User: The target is a PIN domain-containing protein, possibly just one domain of it: MQQVLIDACGWVACIDAKLNIDQAMETLLGPCEWLLLPSVFDELNRLQEDRGRAKPLLLNMLEAKSTRVEDESRSHTDDALLSHAQEHGCAVLTVDTELKRRLYEANVQVIEVRQNNRLHLIDSL

The starting nanobody, numbered sequentially like the target, is: QLQLVESGGGLVQAGGSMRLSCAASRNISDLWMGWHRQAPGKQRELVAKIDLGWTNYADSVKGRFTISRDNTKNTVYLQMNSLKVEDTAVYYCAAADFGLWGFYWGQGTQVTVSS

Predicted complex (target, then binder):
């Protein structure tokens, strides 16, 4: 089964695009398991506080859907995402330009939300 | 909307078995379904989930608990075997609909495991 690490900006992009992310992921990859790092979830909670209740990030649904994974002593979220993806062969959902470049150069599969409000696998930068 | 009603909780001896049921008010075939539990003084935790035919379990219950569903009865089950005192908690059924962006809870059912 394909594993996908969820980056904070990736989740926000899906919410803002009004994606049925469950359907979109299955269409793109088939059955997959979503992985959630503690530092990503912490970042999303801070973003939810900044957005206020009128623009929910639906974090209870993200938490329910995802499998929590440990971040072994990594202090930076982007480093933890890359390290875990390389070790376990996971794809990463993100729209962060710098992280996408690092992931691509490390031969990690990247999933992004593009301007057409659809998920895409990156085949080039 | 979606309503969830749990049943089947109660008192059981350690080493015993118990089956919880969660009846839903509408079709659940395309929904994420899960069982959570909350022990006294602890945070609510996911115990088991079923999503698009895939199941996953907390490490503390792997090999002992089984989630299943019967779409013809709109019902999700949690079969709990080899029960331990630390399994004592209120068990909650939950559902998520990612098409309508809804998340729903049942009222909970008490499970008490005595030594």
């Amino acid at each position: 089964m394909q594993q996908v690490l969820i980056d904070a900006c990736g989740w926000v992009a899906c919410i803002d695009a009004k994606l049925n992310i469950d359907q979109a992921m299955e269409t793109l990859l088939g059955p997959c398991e979503w992985l959630l790092l503690p530092s990503v979830f912490d970042e999303l909670n801070r973003l939810q506080e900044d957005r206020g209740r009128a623009k929910p990030l639906l974090l209870n649904m993200l938490e329910a859907k995802s499998t929590r994974v440990e971040d072994e002593s990594r202090s930076h979220t982007d480093d933890a995402l890359l390290s875990h993806a390389q070790e376990h062969g996971c794809a990463v959902l993100t729209v962060d330009t710098e992280l996408k470049r690092r992931l691509y150069e490390a031969n990690v599969q990247v999933i992004e939300v593009r301007q057409n409000n659809r998920l895409h696998l990156i085949d080039s930068l | 909307q979606l309503q969830l009603v749990e049943s089947g909780g109660g008192l059981v001896q350690a080493g015993g078995s118990m089956r919880l049921s969660c009846a839903a008010s509408r079709n659940i075939s395309d929904l994420w379904m899960g069982w959570h539990r909350q022990a006294p003084g602890k945070q609510r935790e996911l115990v088991a989930k079923i999503d698009l035919g895939w199941t996953n379990y907390a490490d503390s219950v792997k090999g002992r608990f089984t989630i299943s569903r019967d779409n013809t009865k709109n019902t999700v089950y949690l079969q709990m075997n080899s029960l331990k005192v630390e399994d004592t908690a209120v068990y909650y059924c939950a559902a998520a609909d990612f098409g309508l962006w809804g998340f729903y809870w049942g009222q909970g059912t008490q499970v008490t495991v005595s030594s």

All structures and binding outcomes here are computed predictions, not measurements.

What does the binder substitution W101Y do?

Reply: W101, in CDR3, rests against the target's W11, I15, L19, I21, L58 and M61. Tyrosine is predicted to bind worse, so the starting design remains the current lead. The variant cannot be placed reliably, but its polar hydroxyl may be a poor match for this hydrophobic patch.

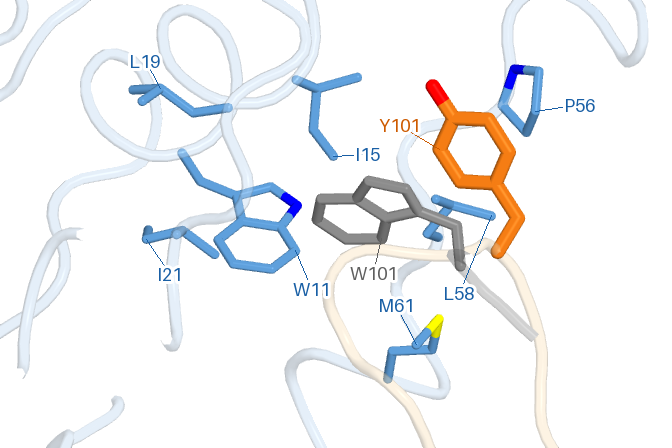
W101Y is overlaid on the earlier pose, with the old side chain gray, the new one orange and target residues, including W11, L19, L58 and M61, blue. Here and below, any dashes link polar atoms that lie close in one sampled model; the text follows the consensus of the predictions, so the two can differ.

User: How does L52R fare?

Reply: L52, in CDR2, only grazes the target's D22 and E26. Arginine comes out ahead in the prediction, and this variant becomes the current lead. R52 forms salt bridges with both acidic residues and lies against E26. A long, positive side chain probably suits this negative surface better than leucine does.

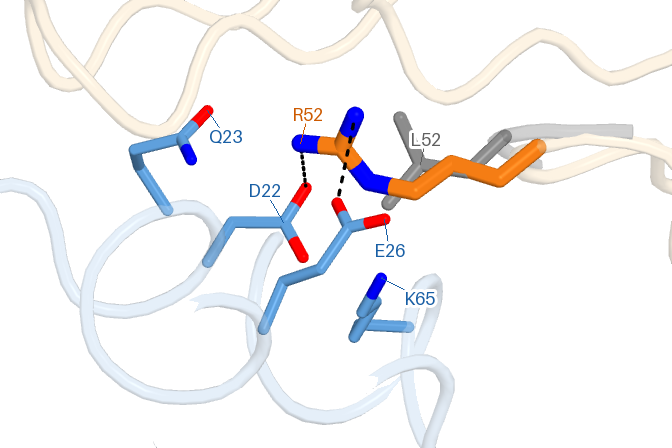
L52R is shown with target residues D22, Q23, E26 and K65.

User: What happens with F98Y?

Reply: F98, in CDR3, nestles among the target's I21, D22, W34, M61 and K65. The substitution is predicted to be very damaging and is dropped. No dependable binding arrangement emerges. Tyrosine adds only a hydroxyl, which suggests that the site lacks either room for that group or a partner for it.

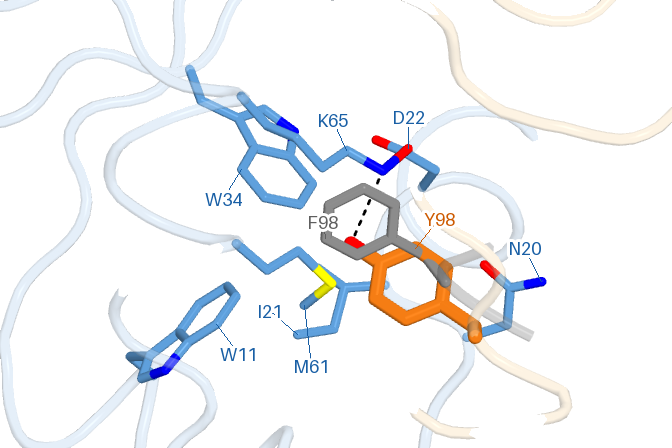
F98Y appears among target residues including I21, D22, W34, M61 and K65.

User: And F98H at the same position?

Reply: This replaces the same phenyl ring beside the target's W34 and M61. Histidine comes out far behind the current lead in the prediction, so F98 stays. The binder shifts, and the backbone of H98 hydrogen-bonds to target N20. Binder H36 and Q43 gain hydrogen bonds to target A64 and R68, respectively, while binder W32 and K49 lose theirs to the A64 backbone and binder D51 loses its salt bridge to target K65. A smaller, more polar ring seems unable to anchor the original arrangement.

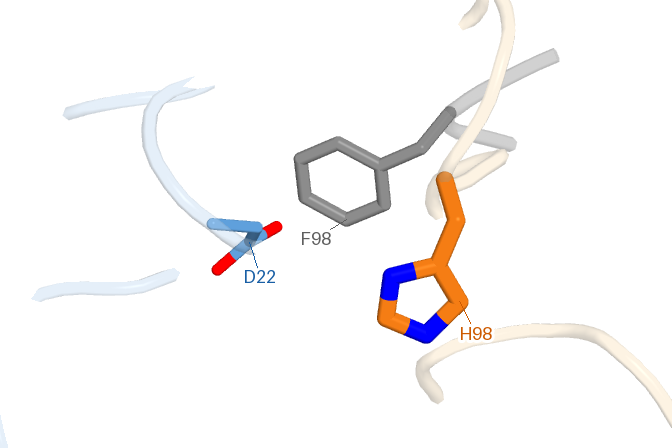
F98H is shown near target D22, with the old binder overlaid on the new pose.

User: What about W54K?

Reply: W54, in CDR2, leans on the target's M1. The lysine variant is predicted to bind far worse and is set aside. Its placement is uncertain, but a flexible, charged chain is plausibly a poor replacement for a broad ring against methionine.

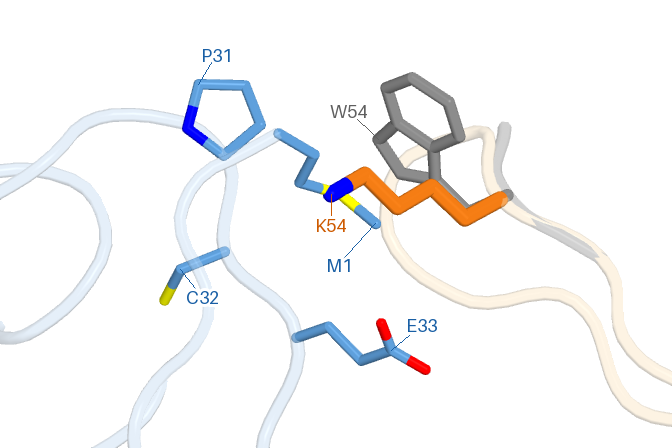
W54K is superimposed on the earlier pose beside target M1, P31, C32 and E33.

User: How does the D51G trial turn out?

Reply: D51, in CDR2, touches target K65 and forms a salt bridge with it, though it also sits near the like-charged target D22. Glycine falls far behind in the prediction, and D51 is retained. There is no trustworthy model of the new contacts. Losing the salt bridge probably outweighs any relief from repulsion, and glycine may also loosen the loop.

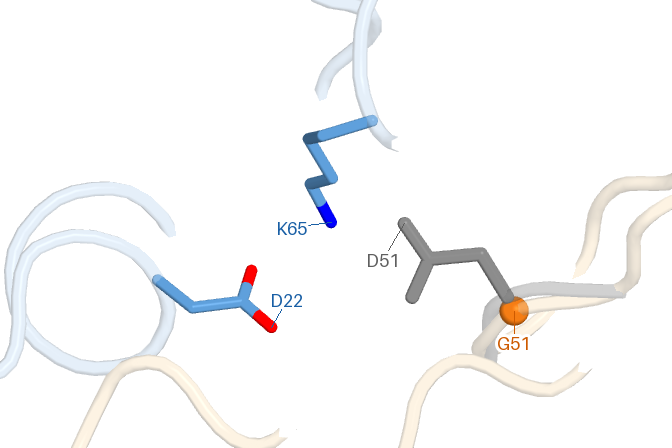
D51G is laid onto the earlier pose with target D22 and K65.

User: What does K49D do?

Reply: K49, in CDR2, hydrogen-bonds to the backbone of the target's A64 and K65. Reversing its charge is predicted to be highly damaging, so the current lead is unchanged. The variant finds no convincing pose. Lysine can donate hydrogen bonds to backbone carbonyls, whereas aspartate cannot and may repel them, which is a likely explanation.

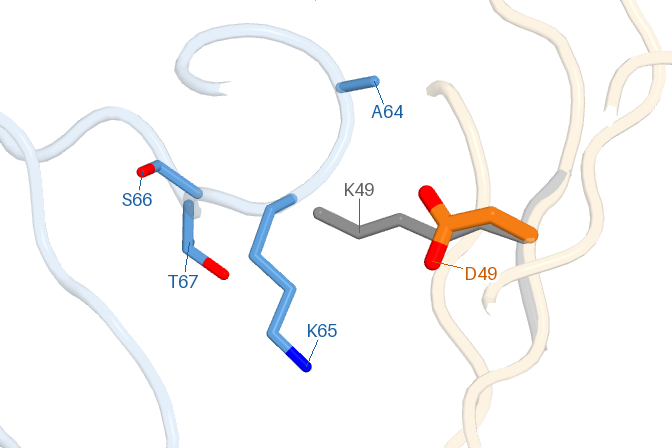
K49D is overlaid on the earlier pose next to target A64, K65, S66 and T67.

User: And N56R?

Reply: N56, also in CDR2, has no consistent contact with the target. The arginine variant is predicted to bind better and becomes the current lead, carrying L52R with it. R56 makes a salt bridge with target E33. Its length and charge apparently let it engage a partner that asparagine leaves unused.

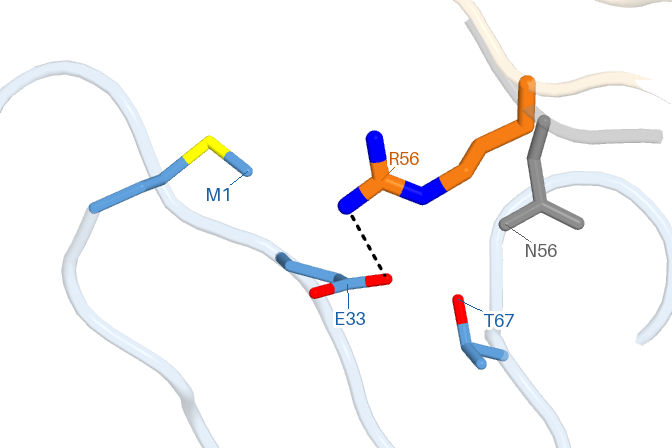
N56R is shown with target M1, E33 and T67.

User: What is the effect of A96Y?

Reply: A96, in CDR3, makes only slight contact with target M61. Tyrosine comes out far behind in the prediction, so alanine stays. With no reliable pose, the contacts cannot settle the cause. The large ring may simply not fit, since a light contact need not mean there is spare room.

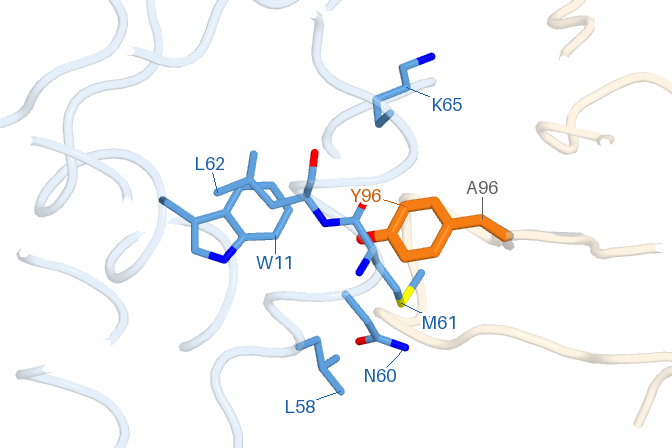
A96Y is superimposed on the earlier pose among target residues including L58, M61 and K65.

User: How about F103V?

Reply: F103, in CDR3, lies against M61 and A64 on a target helix. Valine is predicted to bind much worse and is not kept. Where this variant would sit is unclear. Losing the ring's contact with the helix probably contributes, and valine's branching near the backbone may also suit the loop poorly.

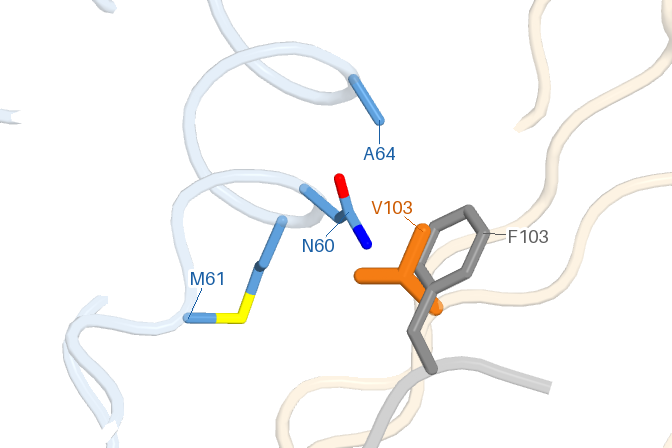
F103V appears beside target N60, M61 and A64.

User: What happens with W32F?

Reply: W32, in CDR1, presses against target A64 and K65 and hydrogen-bonds to the A64 backbone. The substitution is predicted to be strongly damaging, so W32 remains. F32 still touches both residues but has no ring NH to donate that bond. Binder D51 also stops packing against target K65, and binder R52 ends up near that lysine's like charge. Tryptophan's size and donor group may together keep this region in order.

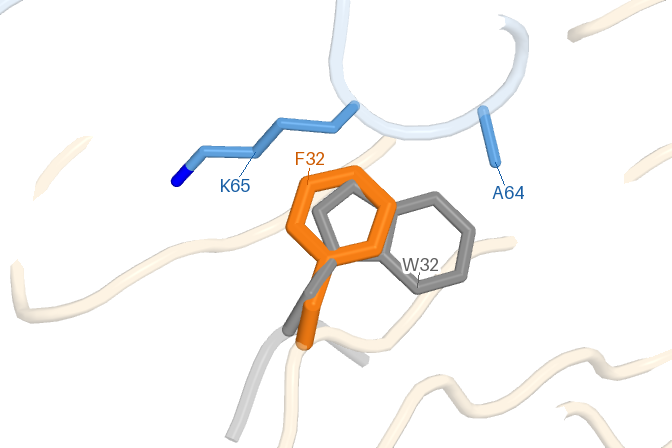
W32F is shown against target A64 and K65.

User: What does F98V give?

Reply: In the current lead, F98 contacts the target's D22, W34, M61 and K65. Valine is predicted to bind far worse and is discarded. It yields no well-defined complex, and may be too short to fill the site. Taken with tyrosine and histidine, this suggests a need for both the shape and the nonpolar character of phenylalanine.

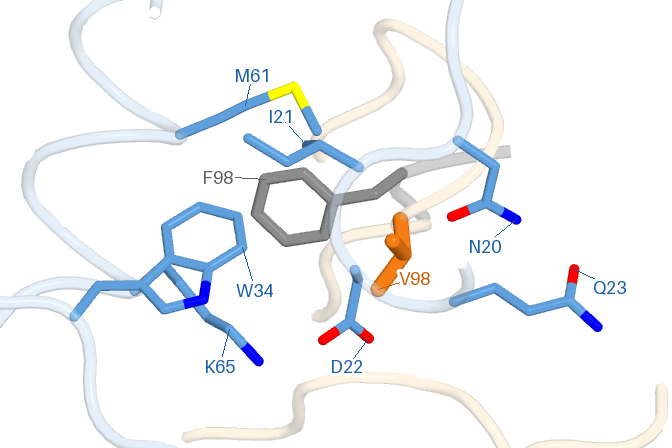
F98V is laid onto the earlier pose amid target residues including D22, W34, M61 and K65.

User: How does W101F fare?

Reply: W101 now sits against the target's W11, I15, I21, L58 and M61, with a hydrogen bond to the backbone of target L19. Phenylalanine comes out ahead in the prediction and joins L52R and N56R in the current lead. F101 gives up that bond and settles against target K18, L19 and L58. The contacts alone do not explain the gain. A compact, wholly nonpolar ring may fit more comfortably, consistent with the hydroxyl being tyrosine's problem.

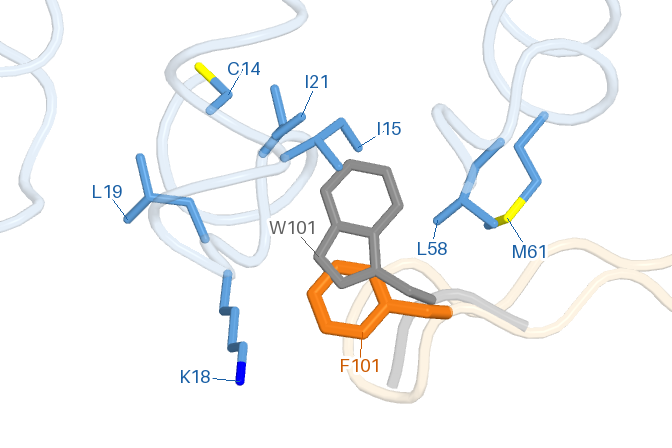
W101F is shown with target residues including I15, K18, L19, L58 and M61.

User: What about D30G?

Reply: D30, in CDR1, just brushes target D22. The substitution is predicted to be tolerated, with essentially no change, and the current lead keeps D30. G30 has the same marginal contact, so this side chain probably contributes little to the interface.

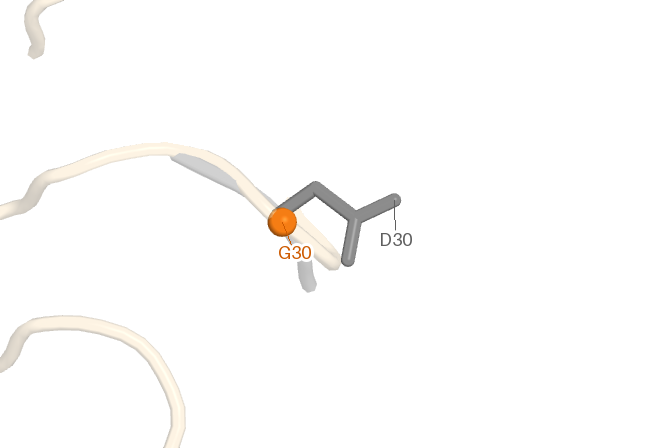
D30G is shown with no target residue close enough to draw.

User: And W54Y?

Reply: W54 still rests on target M1. Tyrosine comes out about level in the prediction and is not carried forward. Y54 preserves the M1 contact and adds a hydrogen bond to target E33, without an evident net benefit. Set beside the lysine result, this suggests that an aromatic face is what matters here.

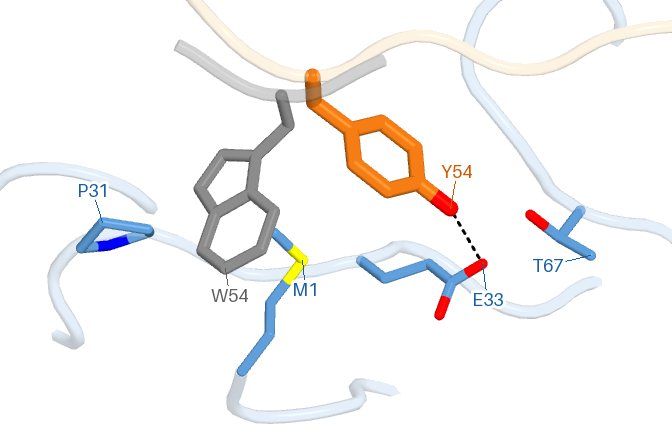
W54Y appears with target M1, P31, E33 and T67.

User: What does F103G do?

Reply: F103 continues to cover target M61 and A64. Glycine is predicted to bind worse, so phenylalanine stays. G103 only skims target N60 and M61. Binder K49 loses its hydrogen bond to the target K65 backbone, and binder D51 loses its packing and salt bridge with K65. Meanwhile, binder H36 meets target A64 and hydrogen-bonds to its backbone, and binder Q43 hydrogen-bonds to target R68. As with valine, the missing ring is a likely cause, and the new contacts apparently do not compensate.

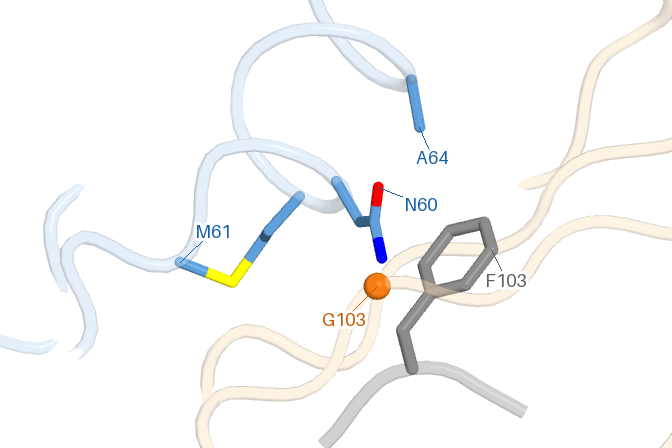
F103G is shown beside target N60, M61 and A64.

User: Which design is best overall, and what does this target want from a binder?

Reply: The best design combines L52R, N56R and W101F and is predicted to bind far better than the start, with a confidently modelled interface. Its sequence is: QLQLVESGGGLVQAGGSMRLSCAASRNISDLWMGWHRQAPGKQRELVAKIDRGWTRYADSVKGRFTISRDNTKNTVYLQMNSLKVEDTAVYYCAAADFGLFGFYWGQGTQVTVSS

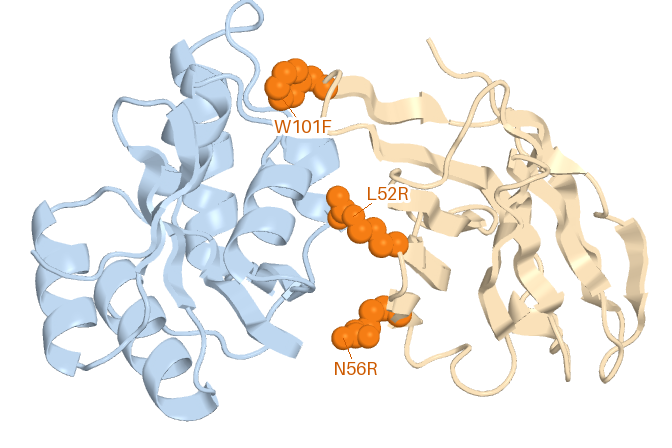
The whole final complex is shown with the target pale blue, the binder pale orange and the side chains changed by L52R, N56R and W101F as orange spheres.

The predictions favor nonpolar aromatic rings in CDR3: F98 against target W34, M61 and their neighbors, F101 against target K18, L19 and L58, and F103 against target M61 and A64. They also favor tryptophan at binder position 32, beside target A64 and K65, and either tryptophan or tyrosine at position 54, on target M1.

In CDR2, they favor polar groups matched to their partners. Binder R52 lies by the target's acidic D22 and E26, and R56 pairs with target E33. Binder D51 pairs with the side chain of target K65, while binder K49 hydrogen-bonds to its backbone.

The substitutions to avoid, by these predictions, are tyrosine at binder positions 98 and 101, histidine or valine at 98, removal of the ring at 54 or 103, phenylalanine at 32, a bulky ring at 96, and loss or reversal of the charges at 51 and 49.